# Substitutions in an antibody Fv modelled against an Hpt domain-containing protein

The target is an Hpt domain-containing protein from Planctomycetota.

Target sequence: MADQSSRPGSGPIHSEFAGDPEMKELIELFLSELPQRIESINAAFRDGDAATLTRLTHQLRGASAGYGFPTLGSAAGEIEDRLRTLGKAAAPLALAKVSAEVNTLIDLCRRASAA

Starting Fv, numbered sequentially along each chain: VH: QVQLVQSGAEVKKPGASVKVSCKASGYSISDYGMSWVRQAPGQGLEWMGVIFKNGEIEYAQKLQGRVTMTTDTSTSTAYMELRSLRSDDTAVYYCARFYYYSLDVWGQGTTVTVSS VL: DIQMTQSPSSLSASVGDRVTITCRASEDISIVLSWYQQKPGKAPKLLIYAADKLQTGVPSRFSGSGSGTDFTLTISSLQPEDFATYYCQQFVGGGTFGQGTKLEIK

This is the structural model for those sequences.
């Protein structure tokens, strides 16, 4: 079977726990909530709402790791860490500095949802 | 119809203040940020600042300390006040709706003339 | 401060020509760049946002490209109504505009 990881940004993303029957319903629930999380993340970024974006990426980081989506978790964590480095006094427009990372996260989430 | 309608032209003396209003219609002003941009005669566009929908503000550094931007959601109106006016503040002042790190709807402009 | 440099400062072209205007940022602004059209005596009008996304109601002959520091606005077939001054704007560090490019028909 060809390795999808050799061409990032094109194929569906599957849970590392997809073969565990005890995880099946939990993975399905996570994926069912993902479109709403995507919309909320995009809206927070769109509106320049750094506090909300930090909270949403923190939540997605934890959930993604728990349900076997380390690529999503890493992408969400990168955003959270960069926003935390900017700190409380960061100018409101500083959120724009993570625009490429937000686009990457949204793309990964859509590829996981499509699976 | 989404629209931003600004207050009328102003003539001011140096040292005075001006407050320009910008009334939004066709959308909820609380759902978007607002930016202000000015243009001196024969010159390009100069960004003045932005007030976000959550109330956070960033002003252009050149104007820090002289400019105040506010929003009154009960009247659907944004305001920009510029203090300690100088002759080089003569410009057309625009309000513009902030969305997706761009300015997607613009007011008609307000001419402010500062002369002694 | 992020400086935005447009090229050329003015341009003459004929109806039907392909026109290209460039904008360079003094530092990486990712895709956070917009293009505006302004006609004399009028407010600016948003054409392109997020470097390459066409604003609703803008003719498809307008397109944008670029990321990082180098950006391009293209008009694929110039029309008489495209006489205007064009501005780029970044929103990463402040909201600075380029100096503008005046497009004249010849």
């Amino acid at each position: 079977m060809a390795d999808q990881s050799s061409r990032p940004g094109s194929g569906p993303i599957h849970s590392e726990f997809a073969g565990d029957p005890e995880m099946k319903e939990l993975i399905e629930l996570f994926l069912s909530e993902l479109p709403q999380r995507i919309e909320s993340i995009n809206a927070a970024f769109r509106d320049g709402d750094a506090a909300t974006l930090t909270r949403l990426t923190h939540q997605l980081r934890g959930a993604s790791a728990g349900y076997g989506f380390p690529t999503l978790g890493s992408a969400a964590g990168e955003i959270e860490d960069r926003l935390r480095t900017l700190g409380k006094a960061a100018a409101p427009l500083a959120l724009a500095k993570v625009s490429a990372e937000v686009n990457t996260l949204i793309d990964l989430c859509r590829r996981a949802s499509a699976a | 119809q989404v629209q931003l309608v600004q207050s009328g032209a102003e003539v001011k003396k140096p040292g005075a203040s001006v407050k320009v209003s910008c009334k939004a219609s066709g959308y909820s002003i609380s759902d978007y940020g607002m930016s202000w941009v000015r243009q001196a005669p024969g010159q390009g566009l100069e960004w003045m600042g932005v007030i976000f929908k959550n109330g956070e503000i960033e002003y252009a550094q050149k104007l820090q300390g002289r400019v105040t931007m506010t929003t009154d959601t009960s009247t659907s109106t944004a305001y920009m006040e510029l203090r300690s006016l100088r002759s080089d503040d003569t410009a057309v002042y625009y309000c513009a709706r902030f969305y997706y790190y761009s300015l997607d709807v613009w007011g008609q402009g307000t001419t402010v003339t500062v002369s002694s | 401060d992020i400086q935005m440099t447009q090229s050329p400062s003015s341009l003459s072209a004929s109806v039907g020509d392909r026109v290209t205007i460039t904008c360079r940022a003094s530092e990486d602004i990712s895709i956070v760049l917009s293009w505006y059209q302004q006609k004399p005596g009028k407010a600016p009008k948003l054409l392109i946002y997020a470097a390459d996304k066409l604003q609703t109601g803008v003719p498809s002959r307008f397109s944008g490209s670029g990321s990082g520091t180098d950006f391009t606005l293209t008009i694929s077939s110039l029309q008489p109504e495209d006489f205007a001054t064009y501005y780029c704007q970044q929103f990463v560090g402040g909201g600075t505009f380029g100096q503008g490019t005046k497009l004249e028909i010849k």

All structures and binding outcomes are computational predictions, not measurements.

## 1. Heavy Y101M

Heavy Tyr101, in CDR-H3, hydrogen-bonds to the backbone of target Phe45 and rests against Phe45, Leu93 and Ala96. Y101M leaves the Fv a weaker predicted binder than the starting design, which remains the running best. The mutant cannot be placed reliably on the target. Methionine is hydrophobic but lacks both ring and hydroxyl, so it probably cannot bridge these helical surfaces as tyrosine does.

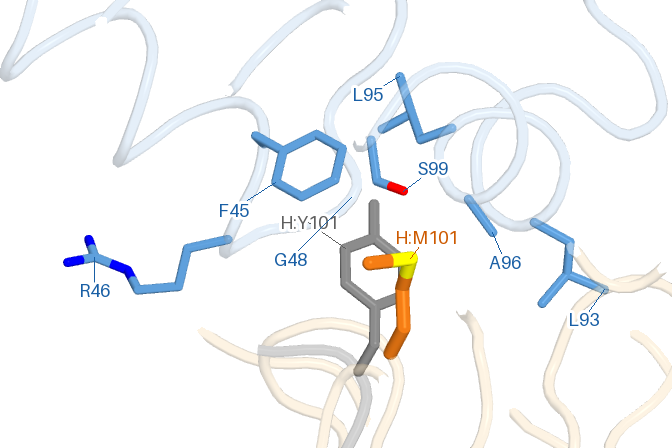
Heavy Y101M near target Phe45, Leu93 and Ala96, with the old side chain gray, the new one orange and target residues blue. The close-ups each come from a single predicted structure, whose polar contacts are dashed; the description keeps to bonds found in a majority of the models.

## 2. Light S30G and V92S

Light Ser30, in CDR-L1, grazes target Ser99 and Ala100, while light Val92, in CDR-L3, lies against target Lys97. The Fv bearing S30G and V92S is predicted to stick better than the running best, and both substitutions are carried forward.

Gly30 only brushes Ser99, and the Ser92 backbone hydrogen-bonds to Lys97. Light Ile31 gains a backbone hydrogen bond to target Ser99 and contact with Asn103. Smaller residues may let the light chain settle closer to this helix, although neither substitution can be credited alone.

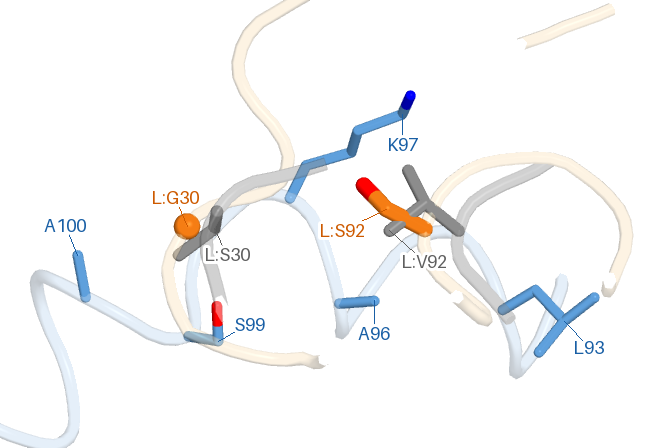
Light S30G and V92S near target Lys97, Ser99 and Ala100.

## 3. Light G30R

Light Gly30 sits at the edge of the interface, just reaching target Ser99. Set against the running best, the G30R mutant shows far inferior predicted binding and is discarded. No dependable bound arrangement emerges. A long, charged side chain may crowd a close approach that serine and glycine both allow.

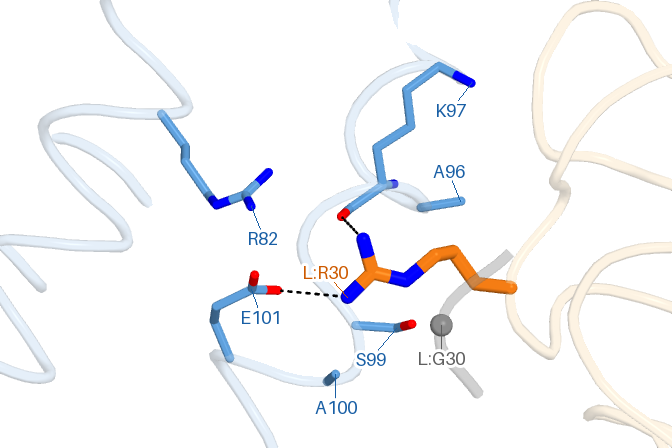
Light G30R near target Lys97, Ser99 and Ala100.

## 4. Heavy Y99H

Heavy Tyr99, in CDR-H3, leans on target Arg46. Y99H leaves the Fv about as good a predicted binder, and the running best is unchanged. His99 keeps the Arg46 contact, and heavy Tyr101 gains a hydrogen bond to the backbone of target Pro92. A smaller polar ring appears sufficient beside the arginine.

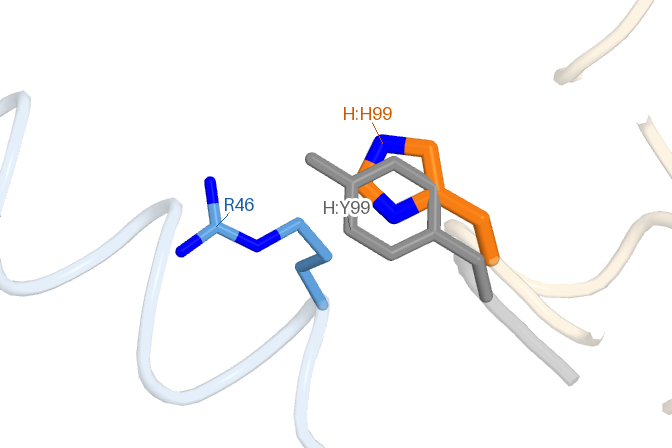
Heavy Y99H beside target Arg46.

## 5. Heavy Y100N

Heavy Tyr100, in CDR-H3, hydrogen-bonds to target Asn42 and lies across Asn42, Phe45 and Arg46. The Fv bearing Y100N is expected to stick about as well as the running best, which stays in place. Asn100 retains only the Arg46 contact. This suggests that neither the ring nor the bond to Asn42 is indispensable.

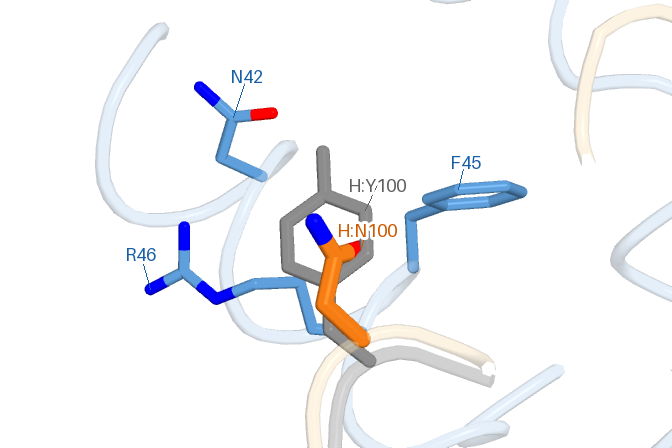
Heavy Y100N near target Asn42, Phe45 and Arg46.

## 6. Heavy Y100F

Y100F removes only the hydroxyl from heavy Tyr100, which bonds to target Asn42 and touches Phe45 and Arg46. Compared with the running best, the mutant has inferior computed binding and is dropped. Phe100 still meets Phe45 and Arg46 but loses Asn42. Because asparagine gives up that same bond without penalty, the contacts alone do not explain the decline.

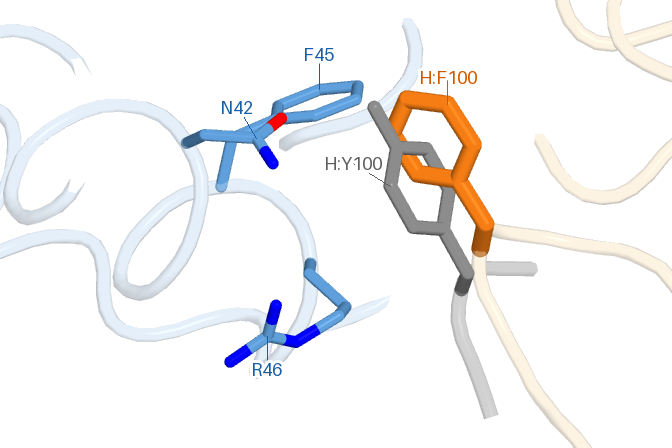
Heavy Y100F near target Asn42, Phe45 and Arg46.

## 7. Light G94E

Light Gly94, in CDR-L3, makes only glancing contact with target Leu93. G94E yields a roughly equal predicted binder and is not adopted. Glu94 finds no lasting partner on the target, so its charge probably faces solvent. Elsewhere, heavy Tyr101 gains a hydrogen bond to the target Pro92 backbone, while heavy Phe98 loses contact with Leu93.

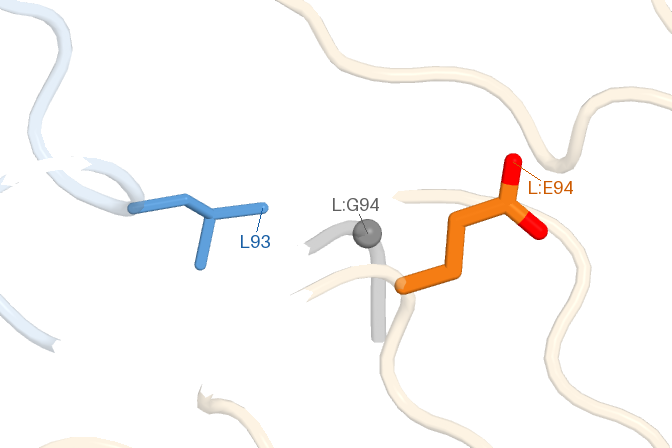
Light G94E near target Leu93.

## 8. Heavy Y100H

Y100H puts a smaller, polar ring in place of heavy Tyr100, the neighbour of target Asn42, Phe45 and Arg46. The Fv bearing it is predicted to stick less well than the running best and is set aside. Like phenylalanine, His100 touches Phe45 and Arg46 without reaching Asn42. A ring alone seems insufficient, though why asparagine fares better is unclear.

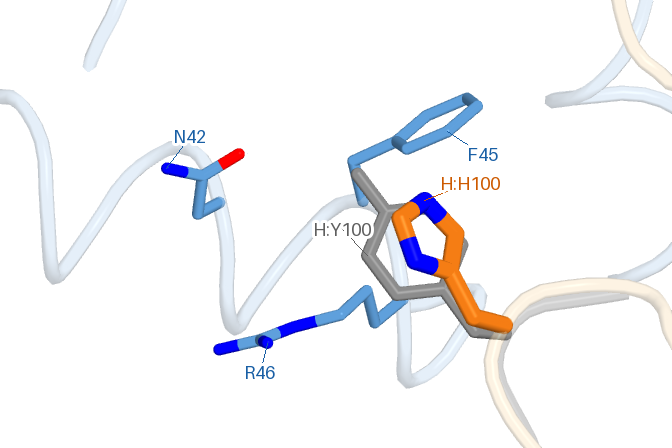
Heavy Y100H near target Asn42, Phe45 and Arg46.

## 9. Heavy Y101D

Y101D introduces a short acid where heavy Tyr101 bonds to the target Phe45 backbone and covers Phe45, Leu93 and Ala96. Against the running best, the mutant's modelled binding is far inferior, and it is discarded. Its position on the target is uncertain. Aspartate would bring charge to a nonpolar patch and cannot ordinarily donate a hydrogen bond to a backbone carbonyl.

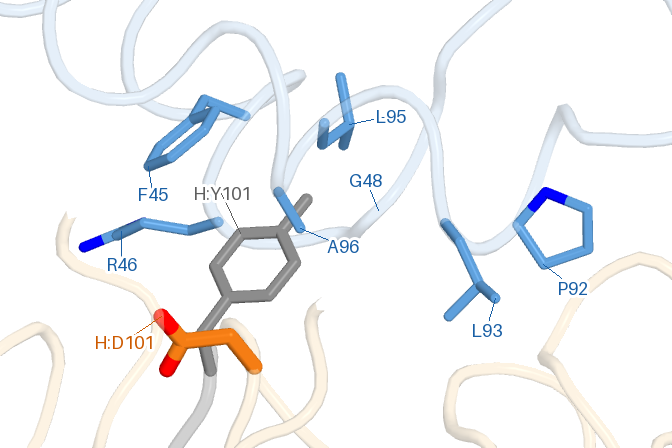
Heavy Y101D near target Phe45, Leu93 and Ala96.

## 10. Light V32G

Light Val32, in CDR-L1, rests on target Ala96. V32G leaves the Fv a much weaker predicted binder, so valine is retained. The model settles on no reliable complex. Removing the branched side chain may open a gap beside the target helix or make the loop too flexible.

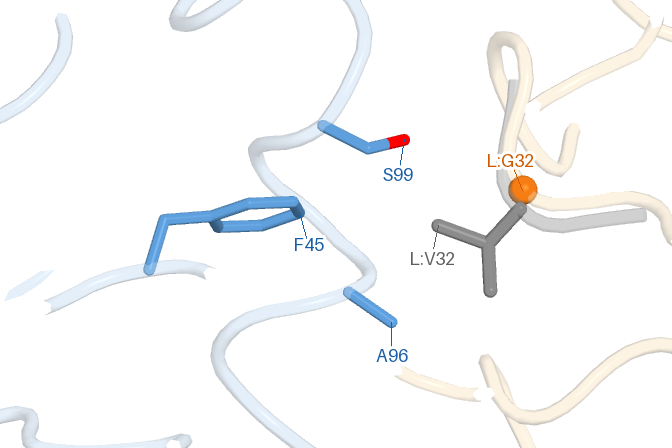
Light V32G laid onto the earlier design's pose, near target Phe45, Ala96 and Ser99.

## 11. Heavy E58R and F98D

Heavy Glu58, in CDR-H2, and heavy Phe98, in CDR-H3, both contact target Leu93. The Fv bearing E58R and F98D is expected to stick worse than the running best, and neither substitution is kept.

Arg58 still reaches Leu93, but Asp98 has no stable target contact. Heavy Tyr101 loses Leu93 and its bond to the Phe45 backbone, and heavy Lys53 no longer rests against target Asp47, although heavy Asn54 gains contact with target Pro92. Disruption of the nonpolar surroundings of Leu93 is a plausible cause, but the two effects cannot be separated.

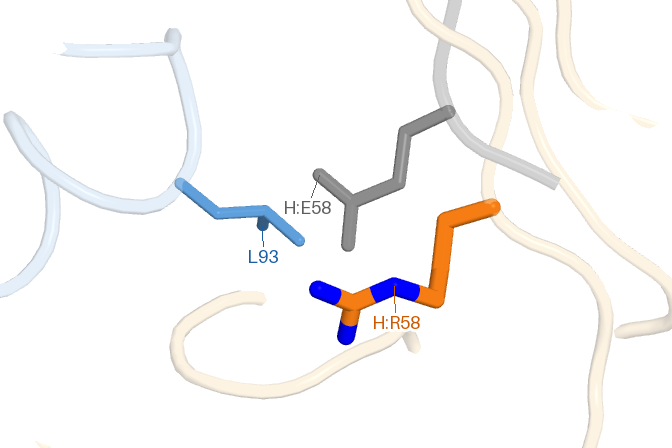
Heavy E58R beside target Leu93.

## 12. Heavy F52R and light S92W

Heavy Phe52, in CDR-H2, covers target Pro92 and Leu93, and the backbone of light Ser92 bonds to target Lys97. Set against the running best, the mutant with F52R and S92W has far inferior predicted binding and is dropped. No trustworthy placement is obtained. Arginine may be too polar for the proline and leucine, tryptophan may be too bulky beside Lys97, or both.

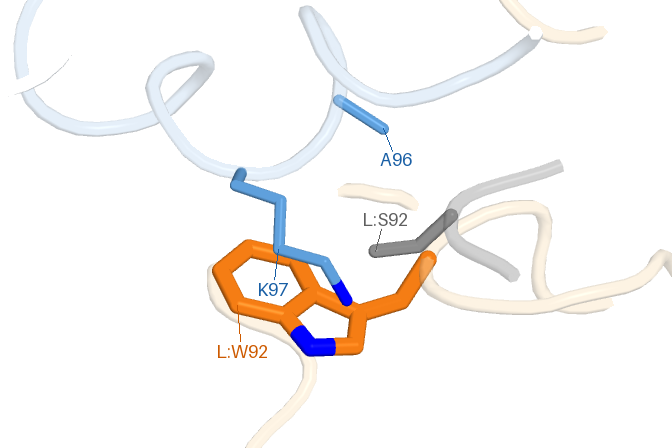
Light S92W near target Ala96 and Lys97.

## 13. Heavy Y101R

Y101R places a long, basic side chain where heavy Tyr101 meets target Phe45, Leu93 and Ala96 and bonds to the Phe45 backbone. It leaves the Fv a far weaker computed binder, and the running best stands. The bound geometry is again unresolved. Together with methionine and aspartate, this suggests that the site favors tyrosine's ring and hydroxyl and is especially intolerant of charge.

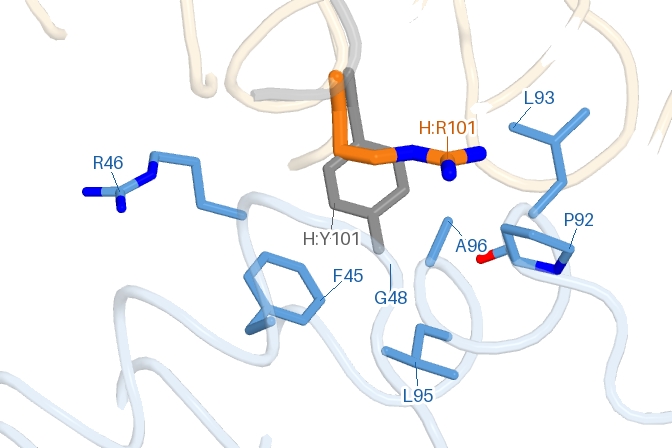
Heavy Y101R laid onto the earlier design's pose, near target Phe45, Leu93 and Ala96.

## 14. Light I29K

Light Ile29, in CDR-L1, only skims target Ala96 and Ser99. The Fv bearing I29K is predicted to stick far worse than the running best and is discarded. It cannot be positioned with confidence, and such slight contacts do not account for the loss. This position commonly anchors CDR-L1 in the domain's core, so lysine may distort the loop.

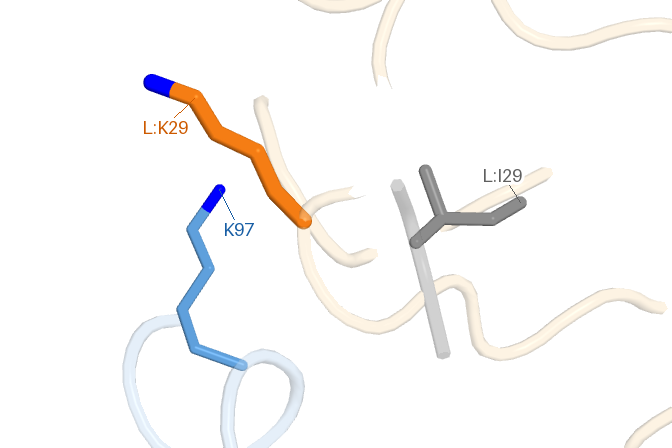
Light I29K laid onto the earlier design's pose, with target Lys97.

## 15. Heavy F52L

F52L shrinks the side chain of heavy Phe52, which lies over target Pro92 and Leu93, while keeping it hydrophobic. Compared with the running best, the mutant shows superior predicted binding and replaces it.

Leu52 keeps the Pro92 contact. Target Leu93 now meets heavy Val50 and parts from heavy residues 52 and 101, while heavy Glu58 touches Pro92 and hydrogen-bonds to the Leu93 backbone. The smaller residue probably lets CDR-H2 fit more closely around the start of this helix.

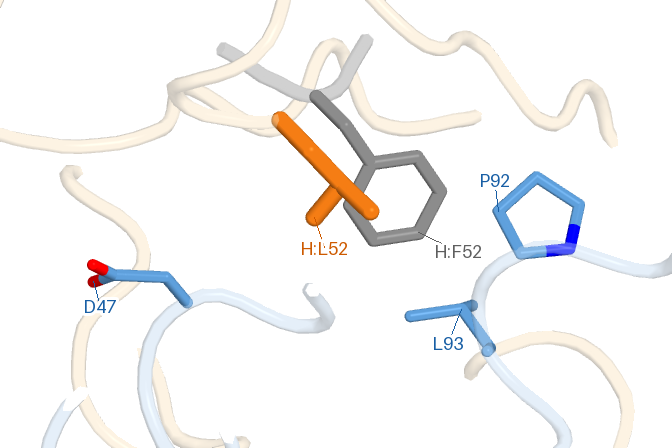
Heavy F52L near target Asp47, Pro92 and Leu93.

## 16. Heavy Y100T

In the new running best, heavy Tyr100 rests against target Phe45 and Arg46. Y100T leaves the Fv a weaker predicted binder and is not kept. Thr100 touches only Arg46. Light Ile31 also loses target Asn103, and light Val32 loses target Phe45 and Ser99. Since asparagine was tolerated earlier, small size alone is an unlikely cause; threonine's branching may shift CDR-H3 and the adjoining light chain.

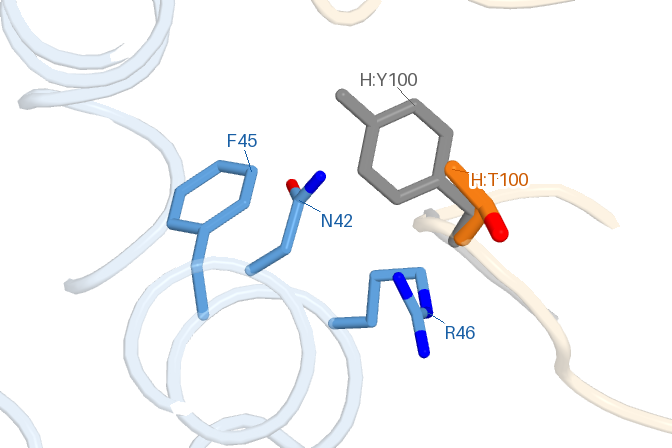
Heavy Y100T near target Asn42, Phe45 and Arg46.

## 17. Light I31D

Light Ile31, in CDR-L1, lies along target Ser99, Ala100 and Asn103, with its backbone bonded to Ser99. The Fv bearing I31D is expected to stick better than the running best, and the substitution is carried forward.

Asp31 hydrogen-bonds to Ser99 and keeps the Ala100 contact. Heavy Leu52, heavy Glu58 and light Ser92 come to rest against target Gly48, Ala91 and Lys97, respectively, while light Val32 loses Phe45, Ala96 and Ser99. A short hydrogen-bond acceptor probably suits this fairly polar stretch of helix, though the wider repositioning may also contribute.

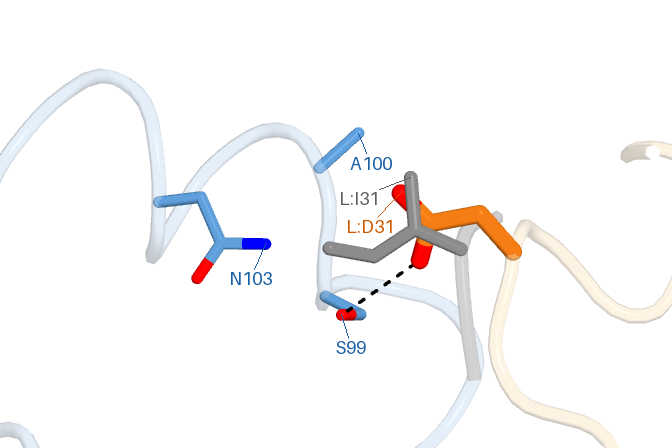
Light I31D near target Ser99, Ala100 and Asn103.

## 18. Heavy Y99F and Y100M

Heavy Tyr99 and Tyr100 both lean on target Arg46; Tyr100 also touches Phe45 and shares a backbone-to-backbone hydrogen bond with Arg46. Against the running best, the mutant with Y99F and Y100M has far inferior modelled binding and is discarded.

Phe99 scarcely reaches Arg46, and Met100 retains only its contact with that arginine, without the hydrogen bond. Heavy Leu52 loses target Gly48 and light Asp31 loses Ala100. Light Val32 regains Ala96, and light Ser92 trades close contact with Lys97 for a backbone hydrogen bond. A looser hold around Arg46 may be responsible, but neither substitution is isolated.

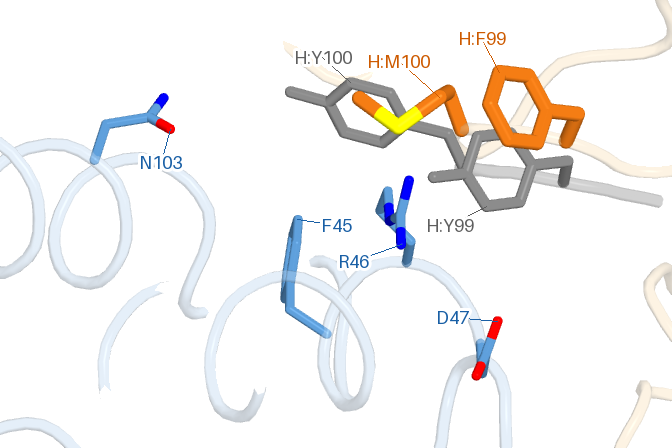
Heavy Y99F and Y100M near target Phe45, Arg46 and Asp47.

## Final design

The best design overall is mutant 17, carrying heavy F52L and light S30G, I31D and V92S. Its predicted binding is far better than that of the starting Fv, and the modelled interface is of moderate confidence.

Final sequence: VH: QVQLVQSGAEVKKPGASVKVSCKASGYSISDYGMSWVRQAPGQGLEWMGVILKNGEIEYAQKLQGRVTMTTDTSTSTAYMELRSLRSDDTAVYYCARFYYYSLDVWGQGTTVTVSS VL: DIQMTQSPSSLSASVGDRVTITCRASEDIGDVLSWYQQKPGKAPKLLIYAADKLQTGVPSRFSGSGSGTDFTLTISSLQPEDFATYYCQQFSGGGTFGQGTKLEIK

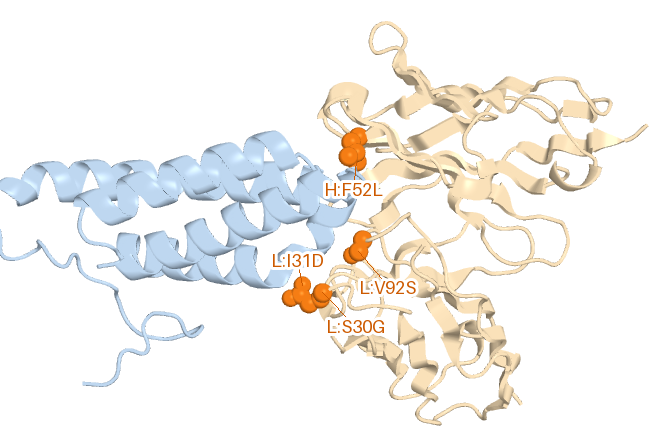
The final complex, with the target pale blue, the Fv pale orange and side chains that differ from the start as orange spheres.

## What the predictions favor

The interface centres on target Leu93, which is surrounded by heavy Trp47, Val50, Leu52 and Phe98 and light Phe91, while heavy Glu58 bonds to its backbone. The predictions favor a largely nonpolar enclosure here, with leucine preferred to phenylalanine at heavy 52.

At target Phe45 and Ala96, they favor tyrosine at heavy 101, combining an aromatic surface with a hydrogen bond to the target backbone. Beside target Arg46, heavy 99 accepts tyrosine or histidine. Heavy 100 is best left as tyrosine, with only asparagine matching it among the replacements tried.

Along target Lys97 to Ala100, the predictions favor small or polar light-chain residues: Asp31 bonding to Ser99, and Gly30 with Ser92, tested as a pair. Salt bridges from heavy Lys53 to target Asp47 and from light Glu27 to target Lys97 complete the modelled interface, though neither is tested by substitution.

The changes to avoid are charge at heavy 101, long basic side chains at light 29 or 30, and loss of the light Val32 side chain. The paired substitutions also caution against new charges around target Leu93 and added bulk at light 92.